# Fitting a minibinder to an exposed β-sheet

An exposed β-sheet poses a problem of shape and solvation: a binder must displace water from a broad surface while accommodating the polar groups around it. The target here is a bacterial cytoplasmic protein, and the site mixes aliphatic and aromatic side chains with charged ones.

Target sequence: MKYISQIMLFLFILLFLSNKSNAQDAVKVDPEHYKVEFENDQVRVLRITYGPGEKSVMHSHSEGVVVELTDGTTKMTFPDGTSKEMSSKAGDVGWAPAGKHQPENLSDKPFEVIQIELKTKKEN

Starting minibinder, 65 residues: MVEKMSAGANLFFFFDNMTLIYNTKKKKYVFPTDDDDKTKGSFKKYSSEDDLSGEEKELVKEVLH

Here is the predicted structure of the unmutated complex.
């Protein structure tokens, strides 16, 4: 009777997949809009591009700094279903708390942003 | 390790313990404006030249001159 051993191994594997998965990470779930420009132990820097009217799926970021490269208007939808329209100008710099959102470019022009995601320092 | 990047009017300097953002049109370093004192303190650490090594300061000087 080895079924209990296989079931426990299968459940253990599911636990690892659940703990290891970052299915809501922006780069993983929306690689067309979210590309890694640079990464070190301190930051992950994303170049974010949306064409006119394009939107993402719900995704997450760690906290960091957002640098707007274009003028525009975006709609941010949050996990509770609420949304907020935000206007930006090229050169704007803001703080983005950690969280989940779904962005949409409401403009008929391309939208481009640099997002600097801060990392927890890792000791080896 | 040091990496630099330009995007739009901004120059980015990614140092081991610091990130600086310099806006070439405004001719100044830029900071986020929407946080409490604790968060602003963390960002100031990432955007202050005072914490740069001599070598890092020379790199910034060369890029801005």
């Amino acid at each position: 009777m080895k079924y209990i051993s296989q079931i426990m191994l299968f459940l253990f594997i599911l636990l690892f997949l659940s703990n290891k998965s970052n299915a809501q990470d922006a780069v993983k779930v929306d690689p067309e809009h979210y590309k890694v420009e640079f990464e070190n132990d301190q930051v992950r820097v994303l170049r974010i591009t949306y064409g006119p009217g394009e939107k993402s799926v719900m995704h997450s970021h760690s906290e960091g700094v957002v640098v707007e490269l274009t003028d525009g208007t975006t709609k941010m939808t949050f996990p509770d279903g609420t949304s907020k329209e935000m206007s930006s100008k090229a050169g704007d710099v803001g703080w983005a708390p950690a969280g989940k959102h779904q962005p949409e470019n409401l403009s008929d022009k391309p939208f481009e942003v640099i997002q600097i995601e801060l990392k927890t320092k890792k000791e080896n | 390790m040091v990496e630099k990047m330009s995007a739009g009017a901004n120059l980015f300097f990614f140092f081991d313990n610091m990130t600086l953002i310099y806006n070439t049109k405004k001719k100044k370093y830029v900071f986020p404006t929407d946080d409490d004192d604790k968060t602003k303190g963390s960002f100031k650490k990432y955007s202050s030249e005072d914490d740069l090594s001599g070598e890092e300061k020379e790199l910034v000087k060369e890029v801005l001159h």

All structures and binding changes described here are computational predictions, not observations. Each candidate carries one or two swaps in the incumbent, the best binder up to that point.

## 1. N17L

Binder N17 sits in a loop and only grazes target Q42. The N17L candidate is predicted to be a far worse binder than the starting design. It cannot be placed reliably on the target, so contacts offer no explanation, though the loop may need asparagine's polarity or backbone preferences.

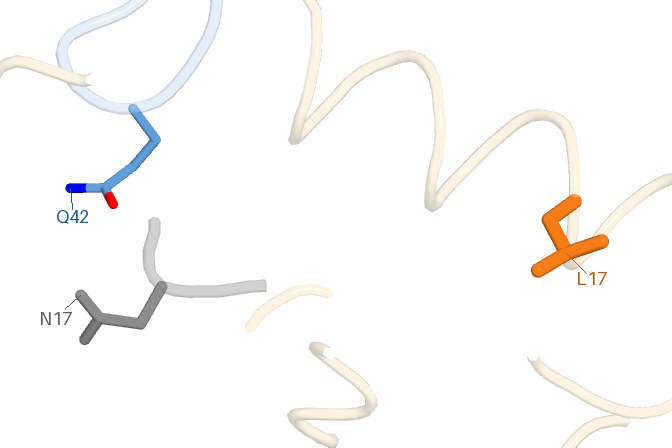
N17L overlaid on the incumbent's pose near target Q42, with the old side chain gray, the new one orange and target residues blue. In every panel, a dashed line is a polar contact in that particular model; a bond that most other predictions lack is treated as absent in the text.

## 2. M5Y and F15W

In the binder's first strand, M5 lies against target E37, V45 and I114, while F15 in the second brushes target N40 and Q42. Following M5Y and F15W, the target is expected to be bound far more weakly than by the incumbent. No dependable pose emerges. Both swaps add bulk, and either could disturb the fit.

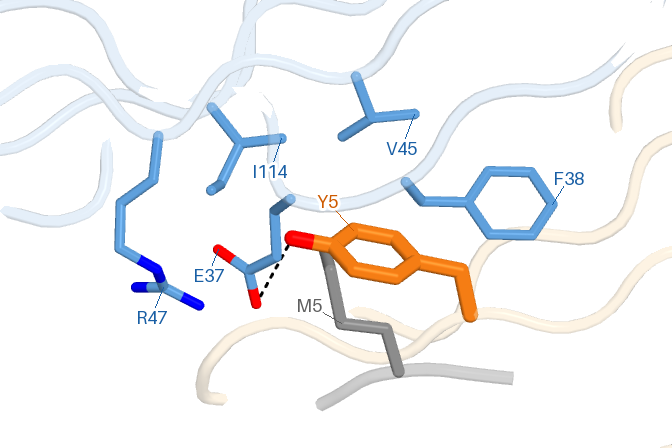
M5Y with target E37, F38, V45, R47 and I114.

## 3. E3K

Binder E3, in the first strand, rests against target F38. The prediction for E3K is roughly affinity-neutral, and the swap is not kept. Lysine preserves that contact, and binder F43 gains one with target I116. The methylene stem common to glutamate and lysine may matter more here than charge.

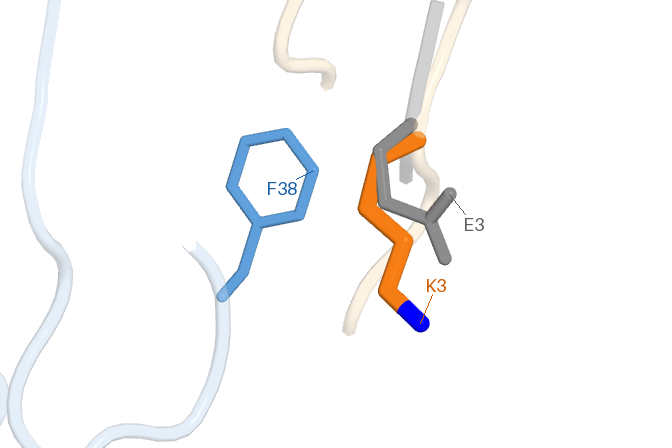
E3K beside target F38.

## 4. D35I

Binder D35 is a loop residue without a persistent target contact. For the D35I variant, the predicted affinity declines. Its placement is uncertain. Aspartate often stabilizes turns, so the cost may arise within the binder itself.

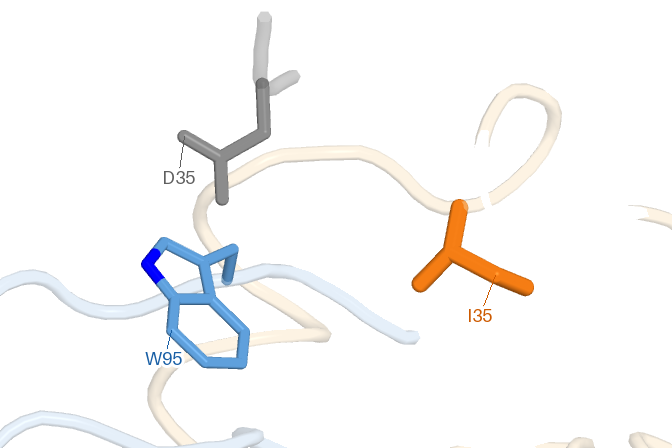
D35I overlaid on the incumbent's pose, with target W95.

## 5. E3F and Y46L

Binder E3 contacts target F38, whereas Y46, in the binder's fifth strand, has no regular partner on the target. With E3F and Y46L, the candidate is modelled as a much poorer binder. Its pose is unresolved, leaving open whether the added ring at position 3 or the lost tyrosine is responsible.

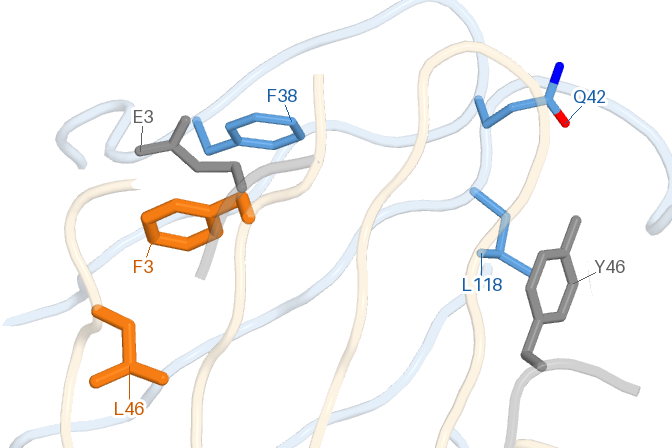
E3F and Y46L with target F38, Q42 and L118.

## 6. D35V

This swap also replaces binder D35, the loop aspartate with no lasting target contact. Following D35V, the target is predicted to be bound far less well than by the incumbent. There is no trustworthy pose. Valine and isoleucine are both nonpolar and β-branched, features that may suit this loop poorly.

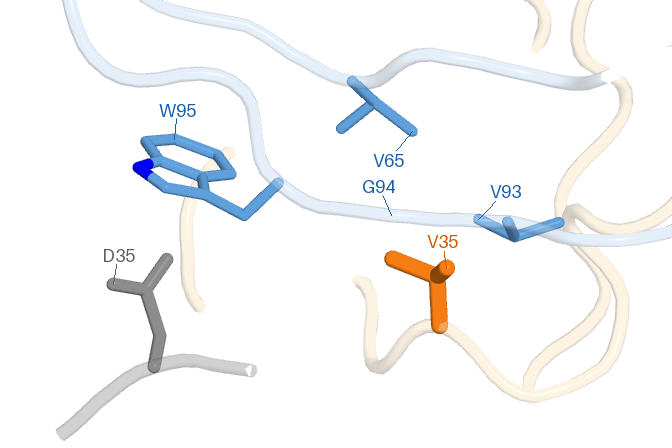
D35V overlaid on the incumbent's pose, with target V65, V93, G94 and W95.

## 7. Y46Q

Binder Y46, which does not consistently touch the target, now changes alone. The computed effect of Y46Q is strongly affinity-reducing. The complex is poorly defined. Since both candidates lacking this tyrosine fare badly, its ring may support the binder's fold.

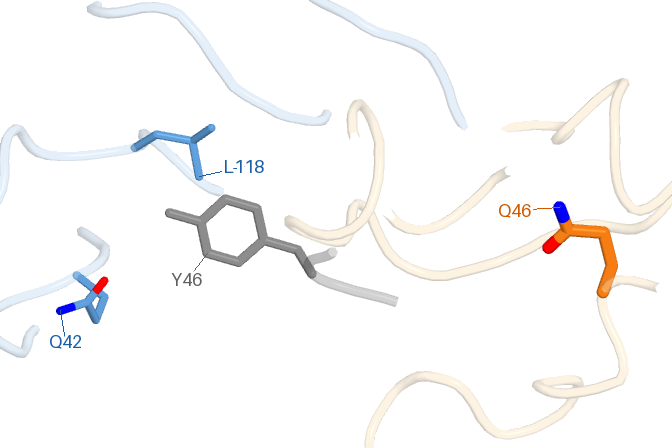
Y46Q overlaid on the incumbent's pose, with target Q42 and L118.

## 8. D34L

Binder D34, in the fourth strand, makes marginal contact with target W95. For the D34L variant, the predicted affinity improves, and it becomes the incumbent. Leucine settles against target L118, while binder I21, K26 and K38 gain contacts with target V67, G91 and T120, respectively. A nonpolar side chain is probably easier to bury here than a carboxylate.

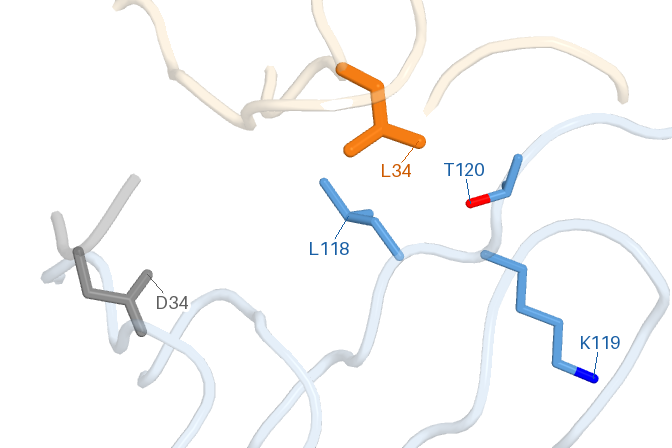
D34L with target L118, K119 and T120, the previous binder overlaid on the new pose.

## 9. A7W

Binder A7, in the first strand, fits against target L69 and I114. A7W is expected to make a far worse binder than the D34L incumbent. No reliable arrangement is found, plausibly because an indole cannot occupy a space that suits a methyl group.

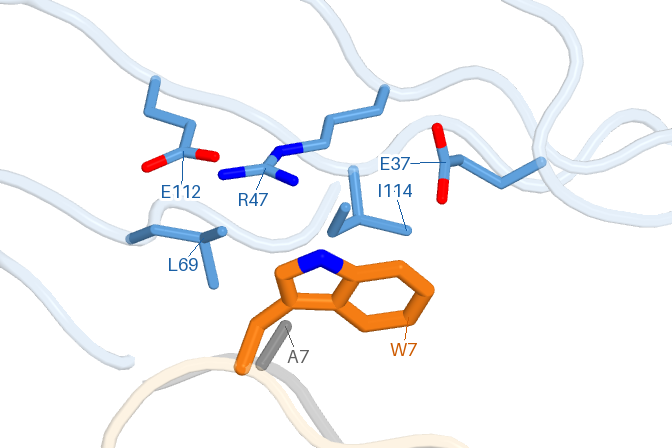
A7W with target E37, R47, L69, E112 and I114.

## 10. F12I

Binder F12, in the second strand, covers target V67, I114 and I116. Following F12I, the target is predicted to be bound about as well as by the incumbent, which stays. Isoleucine retains only target I116, and binder A7 and K26 lose contacts. However, binder N10 now meets target V67 and hydrogen-bonds to the target's G91 backbone, while binder I21 reaches target V93. These gains may offset the losses.

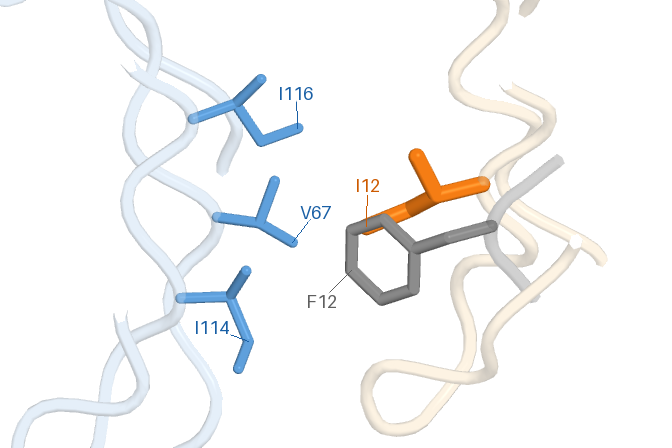
F12I with target V67, I114 and I116.

## 11. A7F and D16A

Binder A7 adjoins target L69 and I114, and the binder's loop residue D16 lightly touches target Q42. Together, A7F and D16A are computed to be sharply affinity-reducing. The pose is uncertain. Crowding at position 7 would agree with A7W, but D16A may also contribute.

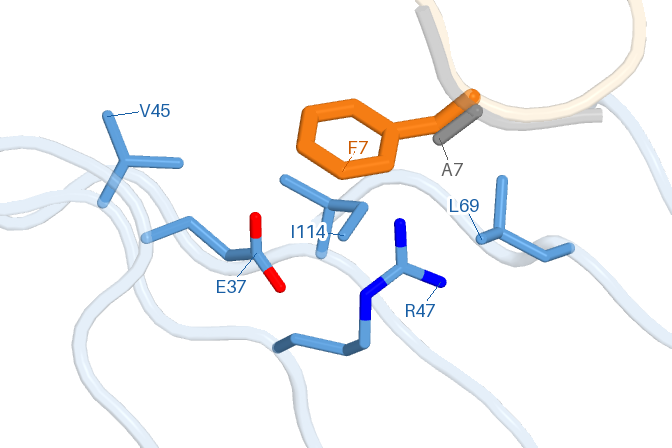
A7F with target E37, V45, R47, L69 and I114.

## 12. G41A

Binder G41, in the fifth strand, scarcely reaches target W95. For the G41A variant, the modelled affinity rises, and the swap joins D34L in the incumbent. Binder A41 and K40 both rest on target W95, although contacts from binder K26 to target G91 and binder V30 to target V93 disappear. The added methyl may cover part of the indole while steadying the strand.

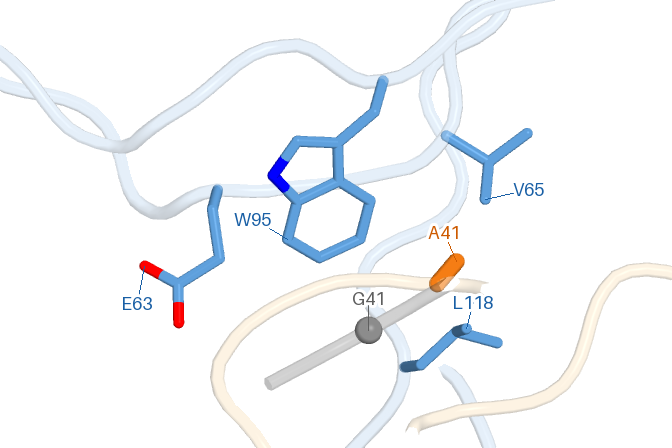
G41A with target E63, V65, W95 and L118.

## 13. P32L

In the incumbent's fourth strand, P32 contacts target V65. P32L yields a far better predicted binder and is carried forward. Leucine spans target V65, I116 and L118. Binder K26 and V30 recover their lost contacts, and K26 adds a salt bridge to target D92, while binder F14, I21 and L34 release target I116, V67 and L118, respectively. Leucine probably fills this nonpolar patch more fully, and it restores a backbone NH that may help the strand.

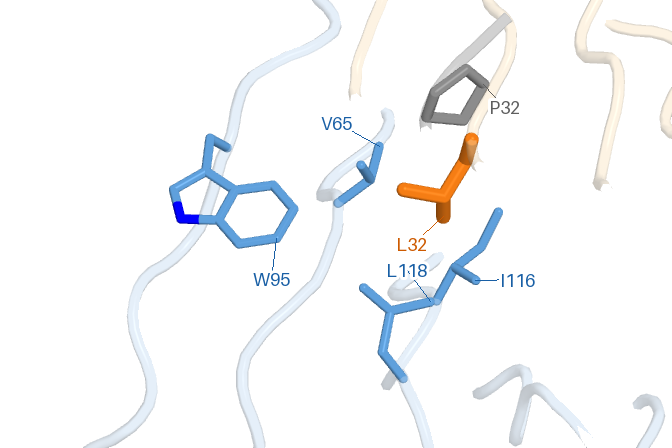
P32L with target V65, W95, I116 and L118.

## 14. N10V and L32Q

Binder N10, in the second strand, skims target V67 and L69, while binder L32 engages target V65, I116 and L118. Following N10V and L32Q, the target is expected to be bound less well than by the incumbent. Among other shifts, valine meets target V67 and glutamine loses target I116. An amide among nonpolar side chains is a plausible cost, although neither swap is tested alone.

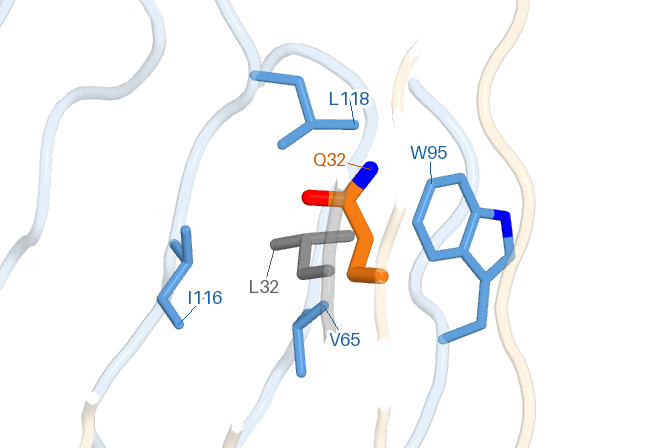
L32Q with target V65, W95, I116 and L118.

## 15. F14I

Binder F14, in the second strand, lies across target F38, V43 and V45. The prediction for F14I is strongly affinity-reducing. Isoleucine keeps only target F38, and binder K26 and L34 also lose contacts, including the salt bridge. The smaller, branched side chain apparently cannot match the ring's reach.

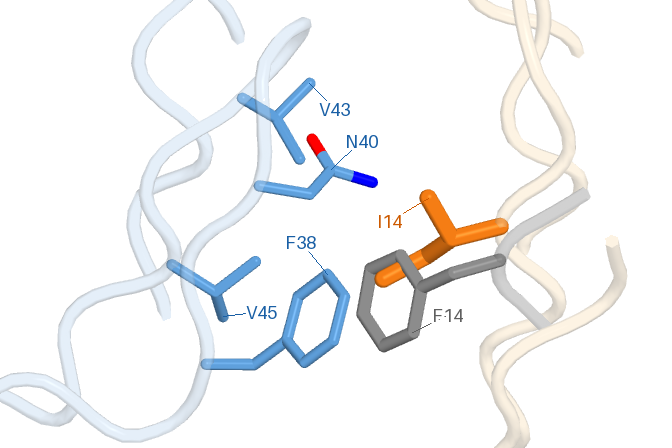
F14I with target F38, N40, V43 and V45.

## 16. F15L and D35G

Binder F15 just brushes target N40, and binder D35 has no stable target partner. For the variant carrying F15L and D35G, the computed affinity falls. Contacts at both positions are unchanged, and binder L34 gains target Q42, so the interface does not explain the decline. A loop that depends on aspartate would fit all three swaps at position 35, though F15L may share responsibility.

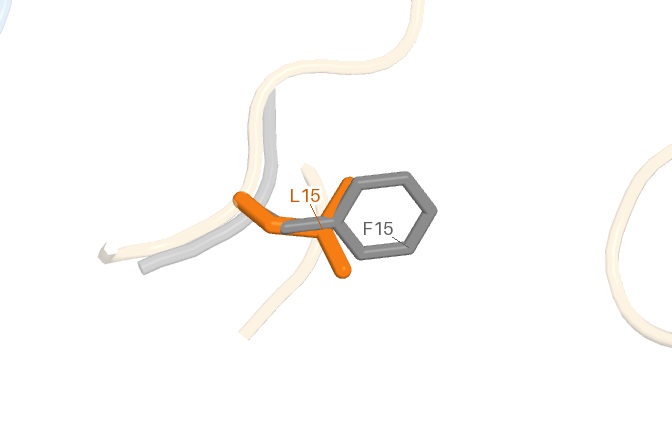
F15L, with no target residue near enough to be drawn.

## 17. F43G

Binder F43, in the fifth strand, sits over target V65, V93, G94 and W95. F43G is predicted to give a much weaker binder. Glycine retains only a glancing contact with target W95. Binder L32 loses target L118, and binder L34 exchanges target T120 for Q42. Removing the ring likely leaves a gap and may loosen the strand.

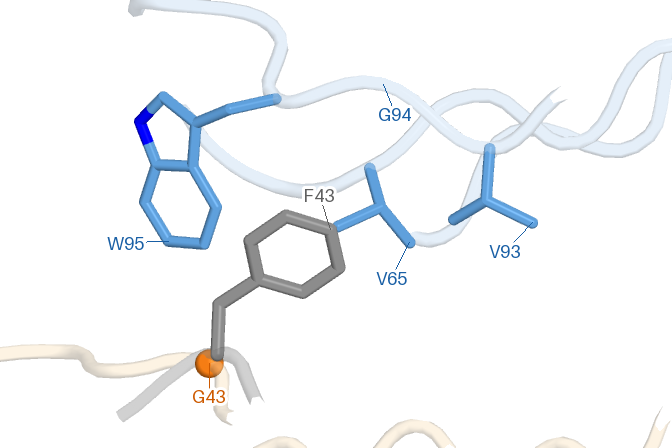
F43G with target V65, V93, G94 and W95.

## 18. N10F and F15K

Binder N10 makes only faint contact with target V67 and L69, as binder F15 does with target N40. Following N10F and F15K, the target is predicted to be bound better, and both swaps enter the incumbent. The new ring covers target V67, L69, G91 and V93, whereas the lysine has no sustained target contact. Binder N17 and I21 gain target Q42 and V67, respectively, and binder K26 loses target G91 and D92. Broader nonpolar coverage is a plausible reason, but the two swaps' contributions cannot be separated.

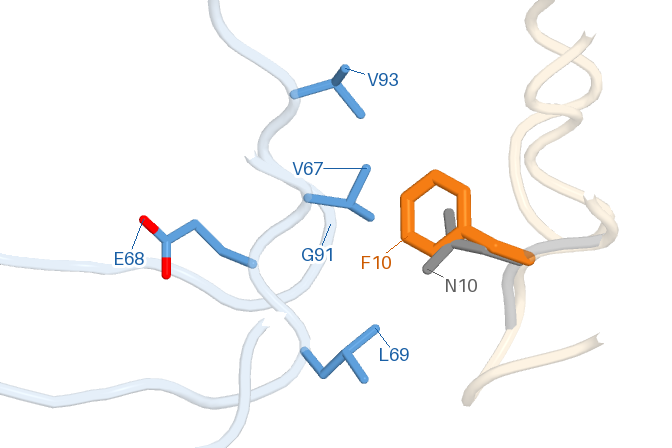
N10F with target V67, E68, L69, G91 and V93.

## 19. L32W

Binder L32 lies against target V65, I116 and L118. The modelled effect of L32W is strongly affinity-reducing. Tryptophan keeps these partners and adds target V43, while binder K38 gains target K121 and binder N17 loses target Q42. The contacts alone do not account for the drop; the indole may be too bulky for the surfaces to seat well.

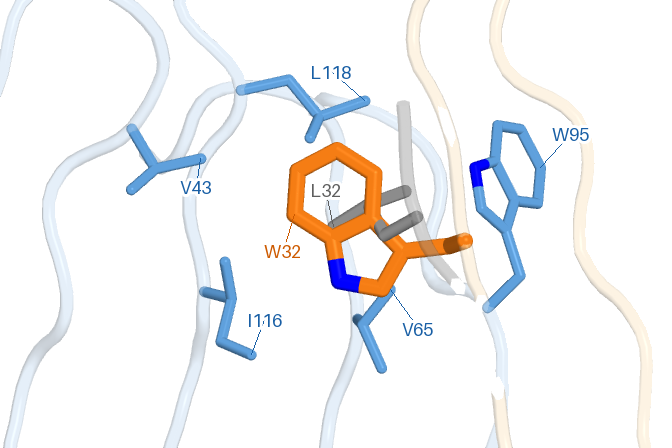
L32W with target V43, V65, W95, I116 and L118.

## The resulting design and the target's preferences

The best design is candidate 18, which carries N10F, F15K, P32L, D34L and G41A. It is predicted to bind far better than the starting design, with a confidently modelled interface.

Final sequence: MVEKMSAGAFLFFFKDNMTLIYNTKKKKYVFLTLDDDKTKASFKKYSSEDDLSGEEKELVKEVLH

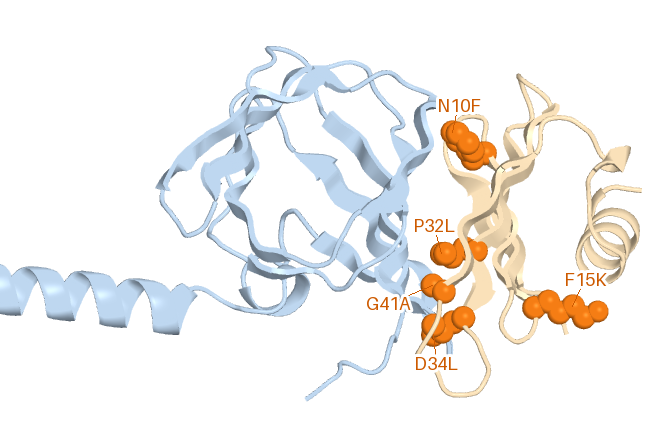
The final complex, with the target pale blue, the binder pale orange and side chains that differ from the start as orange spheres.

The predictions favor a nonpolar binder face whose side chains are sized to the target's sheet. Phenylalanine suits binder position 14, over target F38, V43 and V45, and position 43, over target V65 and V93 to W95. A ring at binder position 10, covering target V67 and L69, is favored in combination with K15. Leucine is the best residue tried at binder position 32, against target V65, I116 and L118, and it outperforms aspartate at position 34. Alanine is preferred to glycine at position 41. Position 12 tolerates isoleucine, and position 3 either glutamate or lysine.

The predictions argue against large rings at binder positions 7 and 32, against shrinking binder F14 or F43 and, less certainly, against a polar residue at position 32. They also favor keeping binder N17, D35 and Y46, which may support the binder's own shape despite having little or no contact with the target.